# A nanobody against a phage head closure protein

An asparagine in a surface loop of the phage head closure protein from Bacillota sits where two of a nanobody's binding loops meet. Around it, the target offers a short helix and strands bearing both acidic and hydrophobic side chains. Structures and outcomes here are computed rather than measured, so each change in binding reflects a model's assessment of the variant's interface.

Target sequence, possibly one domain of the protein: MSKVTFDQVIELVGDVEYIMDDEFNELAIEDKVEVFCNVKSVNRIDFYNAGNVGLKPSLIITMHNFEYNGEKQIIFDGNKFEVLKTYMSGDLIELMVGDKIGT

Starting nanobody: QVQLVETGGGLVQAGGSLRLSCATSGFTFSRYIMGWYRQAPGKERELVASINNLLVAYYADSVKGRFTISRDNAKNTISLEMNSLKPDDTAVYYCNILRPYGRPLDNWGQGTQVTVSS

In silico complex, binder last:
């Protein structure tokens, strides 16, 4: 039986949007949101044997599916990663993320 | 300007049904997870349900199986179908953007009153 704990944190990276409230104050809707998750390194031999040719993931992020909104980039431990693929399973979603893309 | 307009509330008998609607403007609706919140007199506002752009919904335990949230990104609306209503569901219902850790925008609509009589 595998054990999955959600005690790690990533930031989901979105676009900042500036909106106007009723008093003409400009508000920013945040471009980054923190979520709790599980992070595992990808075993390249197991990944390759599973037929994921052409993808070079670094990490598998597991989080609750209702907290994900289609973001294309995440930040983990200060580094940016590209979301390459997602898989839903029950109430969870796995994000396959690639190597660092600028910091 | 951000606007959030809730409609569809009313007075119903216990066991009845209502459908709430929320019209939004002033922000890019399709970018955000949307939520329905409620506040009963003397209580804190609480998240009731949310729905993301993948159409995956979350429900508070107190409403699970009775309430259904939906969204229409083309019309910038969300809805809440409420079935098997109980007196404890009596509250003002609000829609807003859901951020992680349950923090909505500070800009709220007027809400829509739902009253469930026993």
């Amino acid at each position: 039986m595998s054990k999955v704990t959600f005690d790690q944190v990533i930031e989901l990276v979105g676009d900042v949007e500036y909106i106007m409230d009723d008093e003409f104050n400009e508000l920013a809707i945040e471009d980054k949101v923190e979520v709790f998750c599980n992070v595992k390194s990808v075993n390249r031999i197991d990944f390759y044997n599973a037929g994921n040719v052409g993808l070079k993931p670094s990490l598998i992020i597991t989080m609750h599916n209702f907290e994900y909104n289609g973001e294309k980039q995440i930040i983990f431990d200060g580094n940016k990663f590209e979301v390459l693929k997602t898989y839903m399973s029950g109430d969870l979603i796995e994000l396959m993320v690639g190597d660092k893309i600028g910091t | 300007q951000v606007q959030l307009v809730e409609t569809g509330g009313g007075l119903v008998q216990a066991g009845g049904s209502l459908r709430l609607s929320c019209a939004t403007s002033g922000f890019t609706f399709s970018r955000y997870i949307m939520g329905w919140y409620r506040q009963a007199p003397g209580k804190e506002r609480e998240l009731v349900a949310s729905i993301n752009n993948l159409l995956v919904a979350y429900y508070a335990d107190s409403v699970k199986g009775r309430f259904t949230i939906s969204r229409d990104n083309a019309k910038n609306t969300i809805s809440l179908e409420m079935n098997s209503l109980k007196p404890d569901d009596t509250a003002v219902y609000y829609c807003n953007i859901l951020r992680p850790y349950g923090r909505p925008l500070d800009n709220w609509g007027q809400g829509t009153q739902v009253t469930v009589s026993s």

Numbering runs sequentially along each chain, not by an antibody scheme. The asparagine is the target's Asn69. At the start, the binder's CDR1 reaches it and Glu17, CDR2 covers the target's Asn65 to Asn69, and CDR3 lies along its Ile29 to Phe36. Each trial modifies the template, meaning the best design so far.

## The target's Glu17 and Asn69 loop

Suppose the binder takes on T28I and N53R. Is that an upgrade for binding? No, it is a large predicted downgrade. In the template, Thr28 of CDR1 hydrogen-bonds to the target's Glu17, and Asn53 of CDR2 rests on the target's Asn69, bonding through its backbone. Isoleucine has no hydroxyl and arginine needs more room, but the variant has no reliable placement, so neither can be singled out.

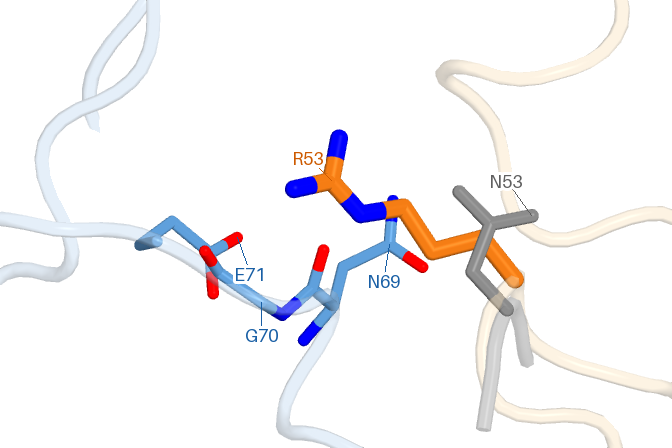
N53R near the target's Asn69, Gly70 and Glu71, with the old side chain gray, the new one orange and target residues blue. In every panel, a dashed line is a polar contact in that particular model; the discussion ignores those that don't recur across predictions.

Will the target be bound less tightly after T28N and S30G? Yes, less tightly, by prediction. Besides replacing Thr28, this removes the side chain of the binder's Ser30, which only grazes the target's Asn69. Glycine may loosen CDR1, though the model settles on no clear arrangement that would show it.

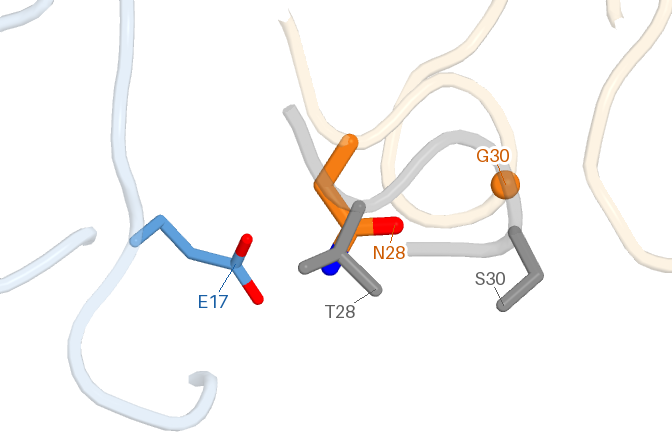
T28N and S30G, with the target's Glu17.

Is binding lost with L54F, L98N and Y101S? No, it is predicted to improve, and this variant becomes the template. In CDR2, Leu54 lies against the target's Tyr68 and Met88, whereas Phe54 lies on Asn69 and Gly70, where a flat ring can cover exposed backbone. In CDR3, Tyr101 leans on the target's Glu34 and Phe36, while the smaller Ser101 gives up Phe36 and hydrogen-bonds to the Glu34 backbone. Binder position 98 makes no lasting contact either way. The credit belongs to the set.

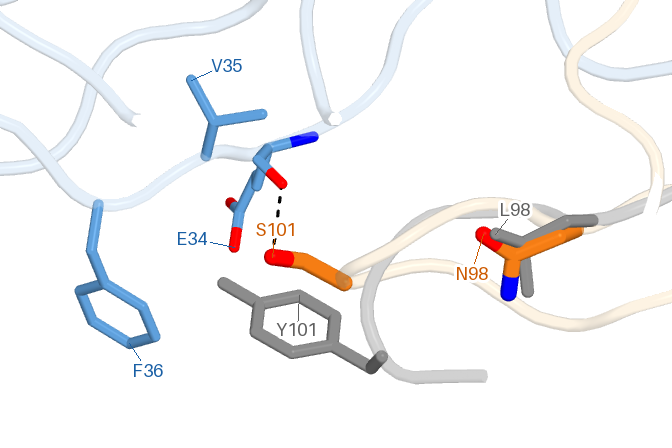
Y101S and L98N, with the target's Glu34, Val35 and Phe36.

Assuming the F54G variant is built, does it beat the template? Probably not; it is expected to fall short. Glycine scarcely reaches the target's Asn69 and no longer covers Gly70. Farther away, the binder's Gln1 loses its packing on the target's Phe24, and its Tyr32 no longer packs on Glu17. This lone substitution suggests that the ring helps seat the whole binder.

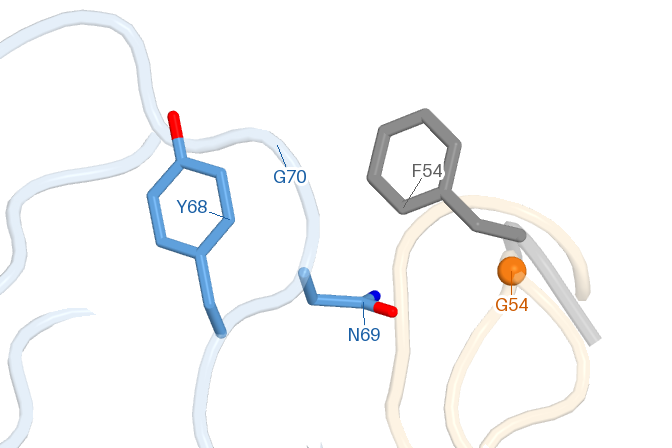
F54G beside the target's Tyr68, Asn69 and Gly70.

Does T28N alone leave binding unchanged? Yes, about unchanged in the model, and the template stays. The binder's Asn28 keeps the backbone hydrogen bond to the target's Glu17 but loses threonine's side-chain bond, which therefore seems dispensable. That casts suspicion on S30G in the earlier pair, although the template has changed since.

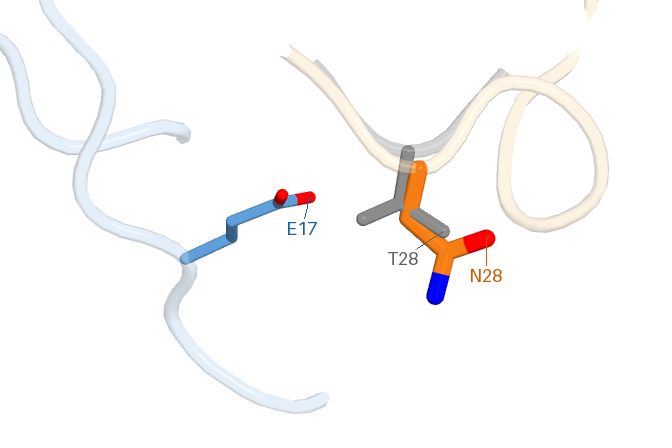
T28N beside the target's Glu17.

How does binding shift with S30D, Y32K and F54W? It likely weakens a great deal. The binder's Asp30 loses serine's faint touch on the target's Asn69. Its Lys32 forms a salt bridge with Glu17, replacing tyrosine's hydrogen bond and packing there, but gives up Ile29. Its Trp54 sits on the target's Tyr68, Met88 and Ile93 instead of Asn69 and Gly70. The binder also loses Val2's backbone bond to the target's Met20 and Leu105's contact with Ile29. A new salt bridge evidently need not make up for losses elsewhere.

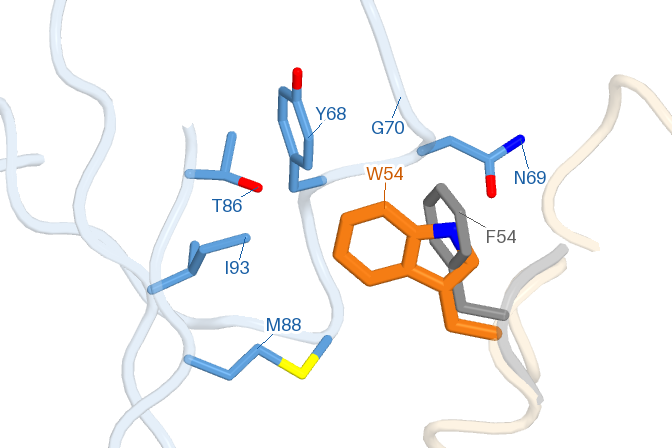
F54W among the target's Tyr68, Asn69, Gly70, Thr86, Met88 and Ile93.

Suppose N53R, F54L and L105F go in together. Is that an upgrade? No, the model sees a steep downgrade and cannot place the binder with confidence. In the template, positions 53 and 54 hold the target's Asn69 loop, while Leu105 of CDR3 rests on the target's Ile19 and Ile29. Removing one ring and adding bulk at the other positions could disturb either patch.

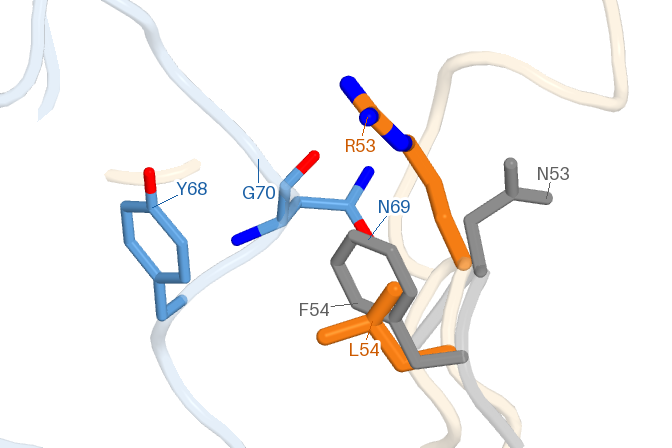
F54L and N53R laid onto the earlier design's pose, with the target's Tyr68, Asn69 and Gly70.

## The target's helix and hydrophobic strands

Will the target be bound less tightly after A57Y? Yes, predicted binding is weaker. Alanine and tyrosine at this CDR2 position both just brush Phe66 on the target's helix. The larger ring gains nothing, and the contacts do not explain the decline.

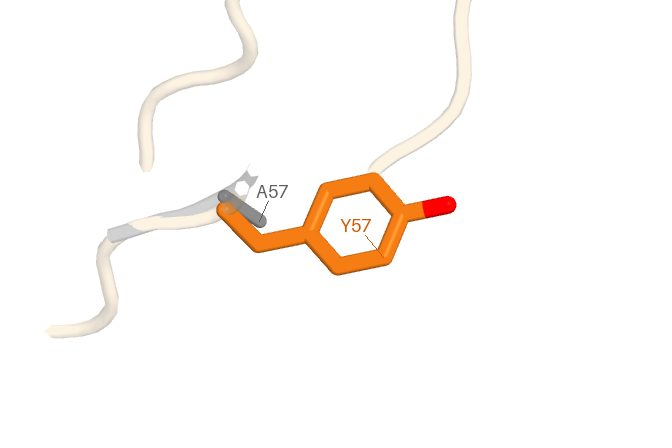
A57Y, with no target residue close enough to draw.

Is binding lost with S30A and Y58K? Yes, it is predicted to decline sharply, with no dependable binding geometry. The binder's Ser30 has little contact to lose, but its Tyr58 in CDR2 packs against the target's Phe66. A flexible, charged lysine is plausibly a poor stand-in for that aromatic pairing, though the alanine may contribute.

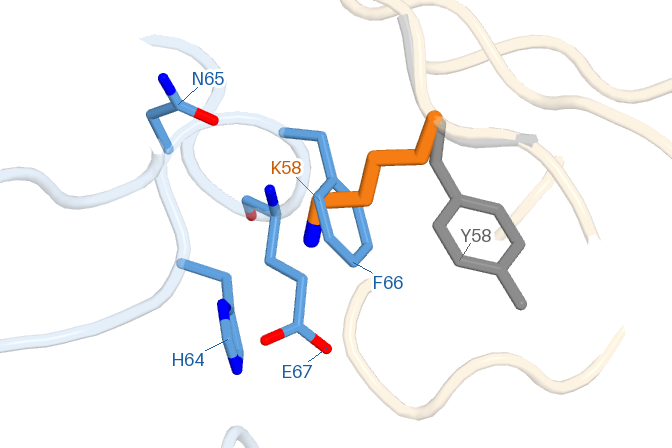
Y58K laid onto the earlier design's pose, with the target's His64, Asn65, Phe66 and Glu67.

Assuming the L105S variant is built, does it beat the template? Probably not; it is expected to fall far short. The small, polar serine loses leucine's hold on the target's Ile19 and Ile29. The binder's N-terminal Gln1 and Val2 also let go of the target's Phe24, Ile19 and Met20. The binder's Arg31 gains a salt bridge and packing with the target's Glu17 and a bond to the Asp15 backbone, yet these do not compensate. Leu105 appears to anchor this side of the interface.

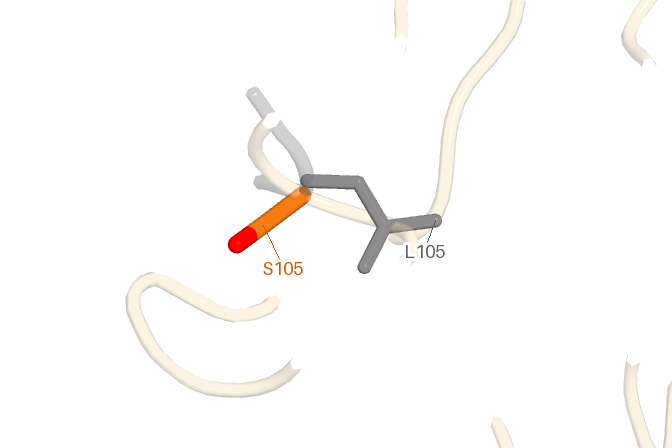
L105S with the old binder laid onto the new pose and no target residue close enough to draw.

Does V56F leave binding unchanged? Yes, the prediction is about level, so valine stays. The template's Val56 in CDR2 touches the target's Asn65 and Phe66, and phenylalanine extends that reach to Met88. There seems to be room for a larger hydrophobic group, but extra contact is not automatically a gain.

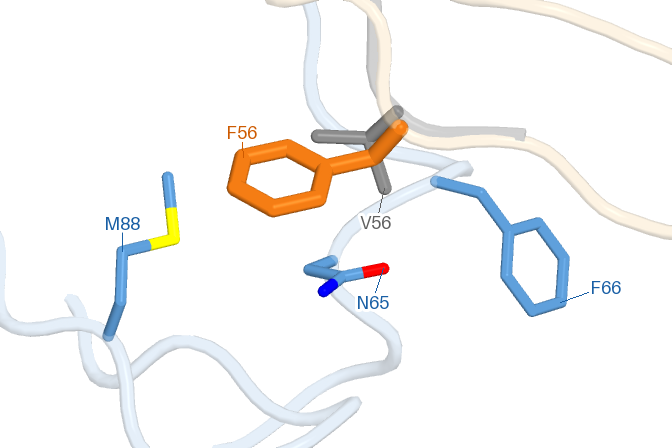
V56F against the target's Asn65, Phe66 and Met88.

How does binding shift with I33P and Y58S? It likely weakens severely, and the binder's position becomes uncertain. The template's Ile33, in CDR1, packs on the target's Glu67 and Asn69, and its Tyr58 on Phe66. Proline constrains the backbone and serine removes the ring, so either could undo the fit around the helix.

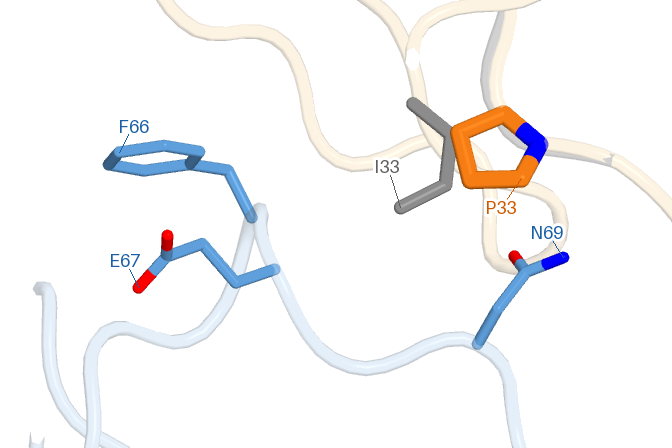
I33P laid onto the earlier design's pose, with the target's Phe66, Glu67 and Asn69.

## The binder's loops and their neighbours

Suppose someone swaps in R103P. Is that an upgrade? Yes, a predicted upgrade, and it becomes the template. Neither arginine nor proline at this CDR3 position touches the target consistently, so contacts offer no explanation. One possibility is that proline, next to the binder's Pro104, stiffens the loop that presents Leu105.

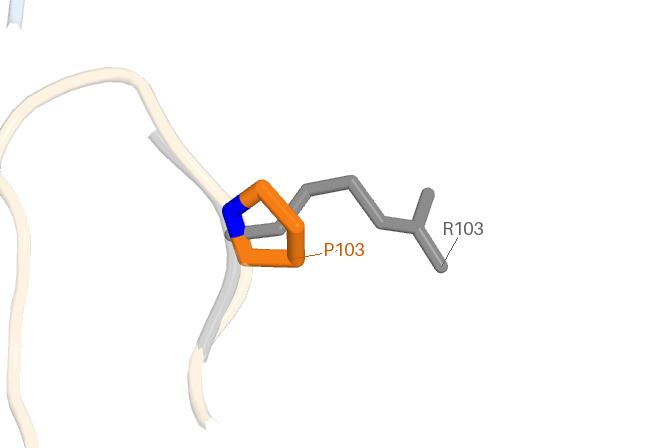
R103P, with no target residue close enough to draw.

Will the target be bound less tightly after N53S and V56I? No, more tightly according to the model, and both are carried forward. The binder's Ser53 keeps the backbone hydrogen bond to the target's Asn69 and adds one from its side chain. Its Ile56 retains the target's Asn65 and Phe66 and also reaches Met88. Since V56F reaches Met88 without benefit, serine is a tempting explanation, but neither substitution is tested alone.

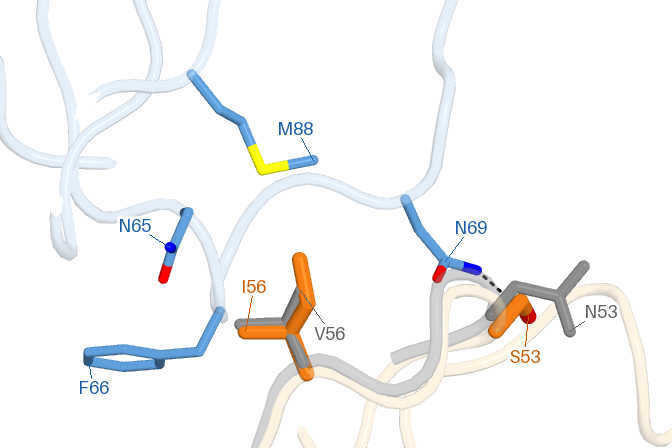
V56I and N53S, with the target's Asn65, Phe66, Asn69 and Met88.

Is binding lost with R31P, S50Q and F54Y? Yes, predicted binding drops steeply, leaving no trustworthy pose. In this template, Arg31 of CDR1 forms a salt bridge with the target's Glu17 and a backbone bond to Asn69, and proline cannot supply the charge. Glutamine enlarges the binder's Ser50, at the fringe of the target's Phe66, while tyrosine adds a hydroxyl to the ring covering Asn69 and Gly70. Their effects cannot be separated.

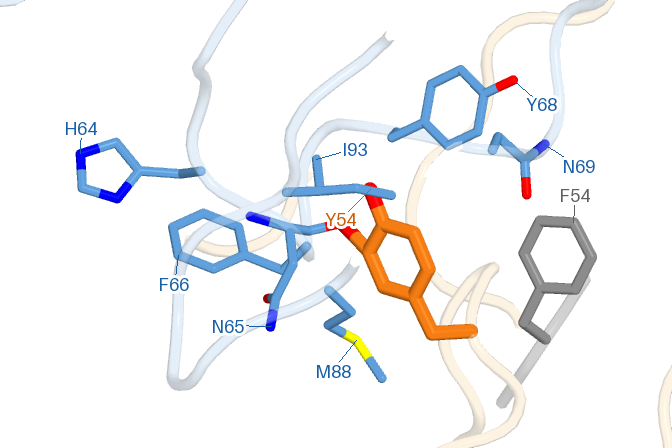
F54Y with the target's His64, Asn65, Phe66, Tyr68, Asn69, Met88 and Ile93.

Assuming a variant with S53R and N107F is built, does it beat the template? Probably not; it is expected to trail badly, and its placement is unresolved. Arginine replaces the small serine bonded to the target's Asn69, and phenylalanine replaces a CDR3 asparagine that skims the target's Asp21 and Asp22. Every variant with Arg53 fares poorly, which suggests crowding, but each carries other substitutions too.

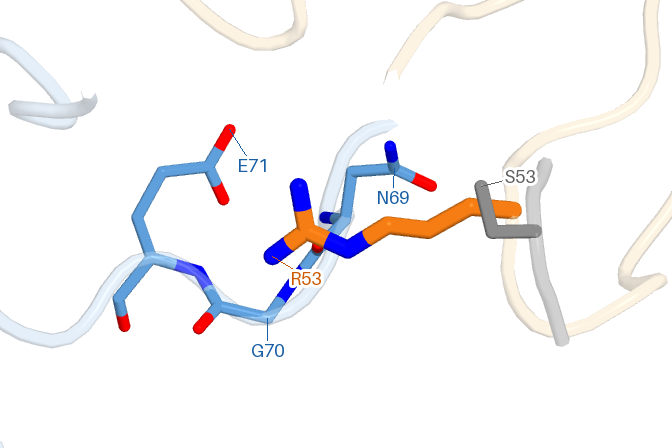
S53R laid onto the earlier design's pose, with the target's Asn69, Gly70 and Glu71.

Do R31D, S50F and Y58Q leave binding unchanged? No, predicted binding goes far down, and no convincing complex emerges. Aspartate at binder position 31 puts a negative charge where arginine pairs with the target's Glu17, inviting repulsion. Near the target's Phe66, the binder gains bulk at position 50 and loses its ring at 58. Any of these could be responsible.

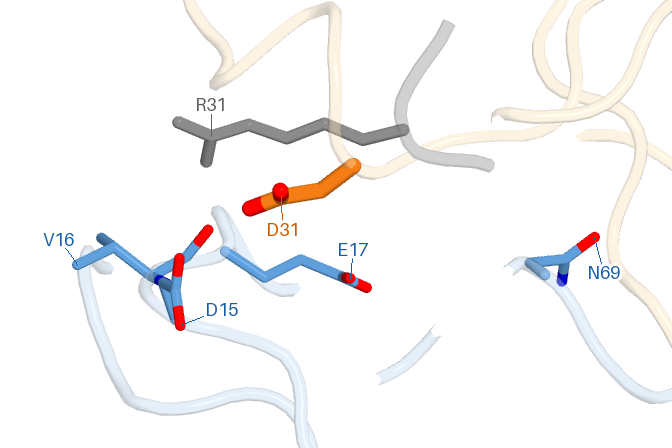
R31D near the target's Asp15, Val16, Glu17 and Asn69.

How does binding shift with F54Q and R99L? It likely weakens greatly, with no firm docking arrangement. Glutamine removes the ring over the target's Asn69 and Gly70. The template's Arg99, in CDR3, hydrogen-bonds to the target's Glu30 backbone and packs on Val33, and leucine's side chain could offer only the packing. The decline fits that of F54G, but both substitutions may matter.

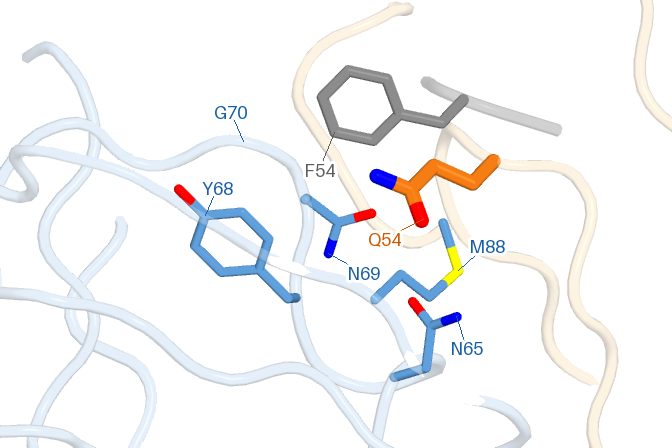
F54Q with the target's Asn65, Tyr68, Asn69, Gly70 and Met88.

Suppose the binder takes on G26L. Is that an upgrade? No, it is a large predicted downgrade, and the modelled pose is unreliable. Gly26 in CDR1 is only lightly in touch with the target's Ile19, so lost contact explains little. Glycine may permit a backbone turn or a close approach that leucine cannot.

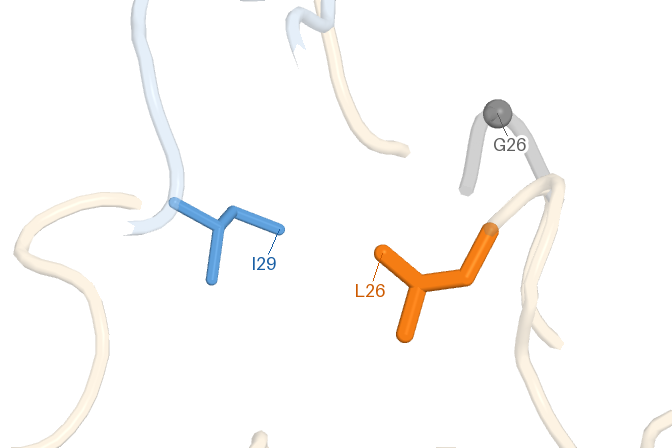
G26L laid onto the earlier design's pose, with the target's Ile29.

## What this target wants from a binder

The best design carries N53S, L54F, V56I, L98N, Y101S and R103P. Its interface is confidently modelled, and it is predicted to bind far better than the starting nanobody.

Final nanobody: QVQLVETGGGLVQAGGSLRLSCATSGFTFSRYIMGWYRQAPGKERELVASINSFLIAYYADSVKGRFTISRDNAKNTISLEMNSLKPDDTAVYYCNINRPSGPPLDNWGQGTQVTVSS

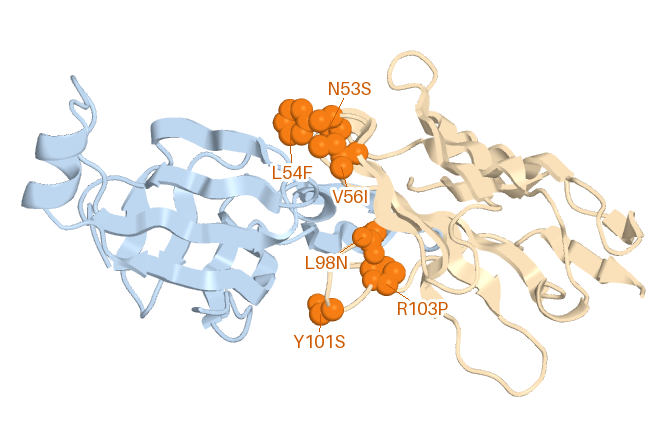
The whole final complex, with the target pale blue, the binder pale orange and side chains that differ from the start as orange spheres.

The predictions favor a binder that holds both the target's Asn69 loop and its hydrophobic strands. At the loop, they favor phenylalanine at binder position 54 over the target's Asn69 and Gly70, with a small hydrogen-bonding residue at 53. At the helix, the best design has a hydrophobic residue at 56 and keeps Ile33 and Tyr58, the latter against the target's Phe66. On the strands, the binder's Leu105 packs on the target's Ile19, Leu27 and Ile29, while its N-terminus pairs with the Met20 backbone. The binder's Arg31 and Tyr32 answer the target's Glu17, and position 28 tolerates threonine or asparagine. Proline is favored at binder position 103, despite making no steady contact.

The clearest things to avoid, each tested alone, are glycine at binder position 54, serine at 105, leucine at 26 and tyrosine at 57. The predictions also lean against arginine at 53 and against replacing Ser30, Arg31 or Tyr58, though that evidence comes only from combined substitutions.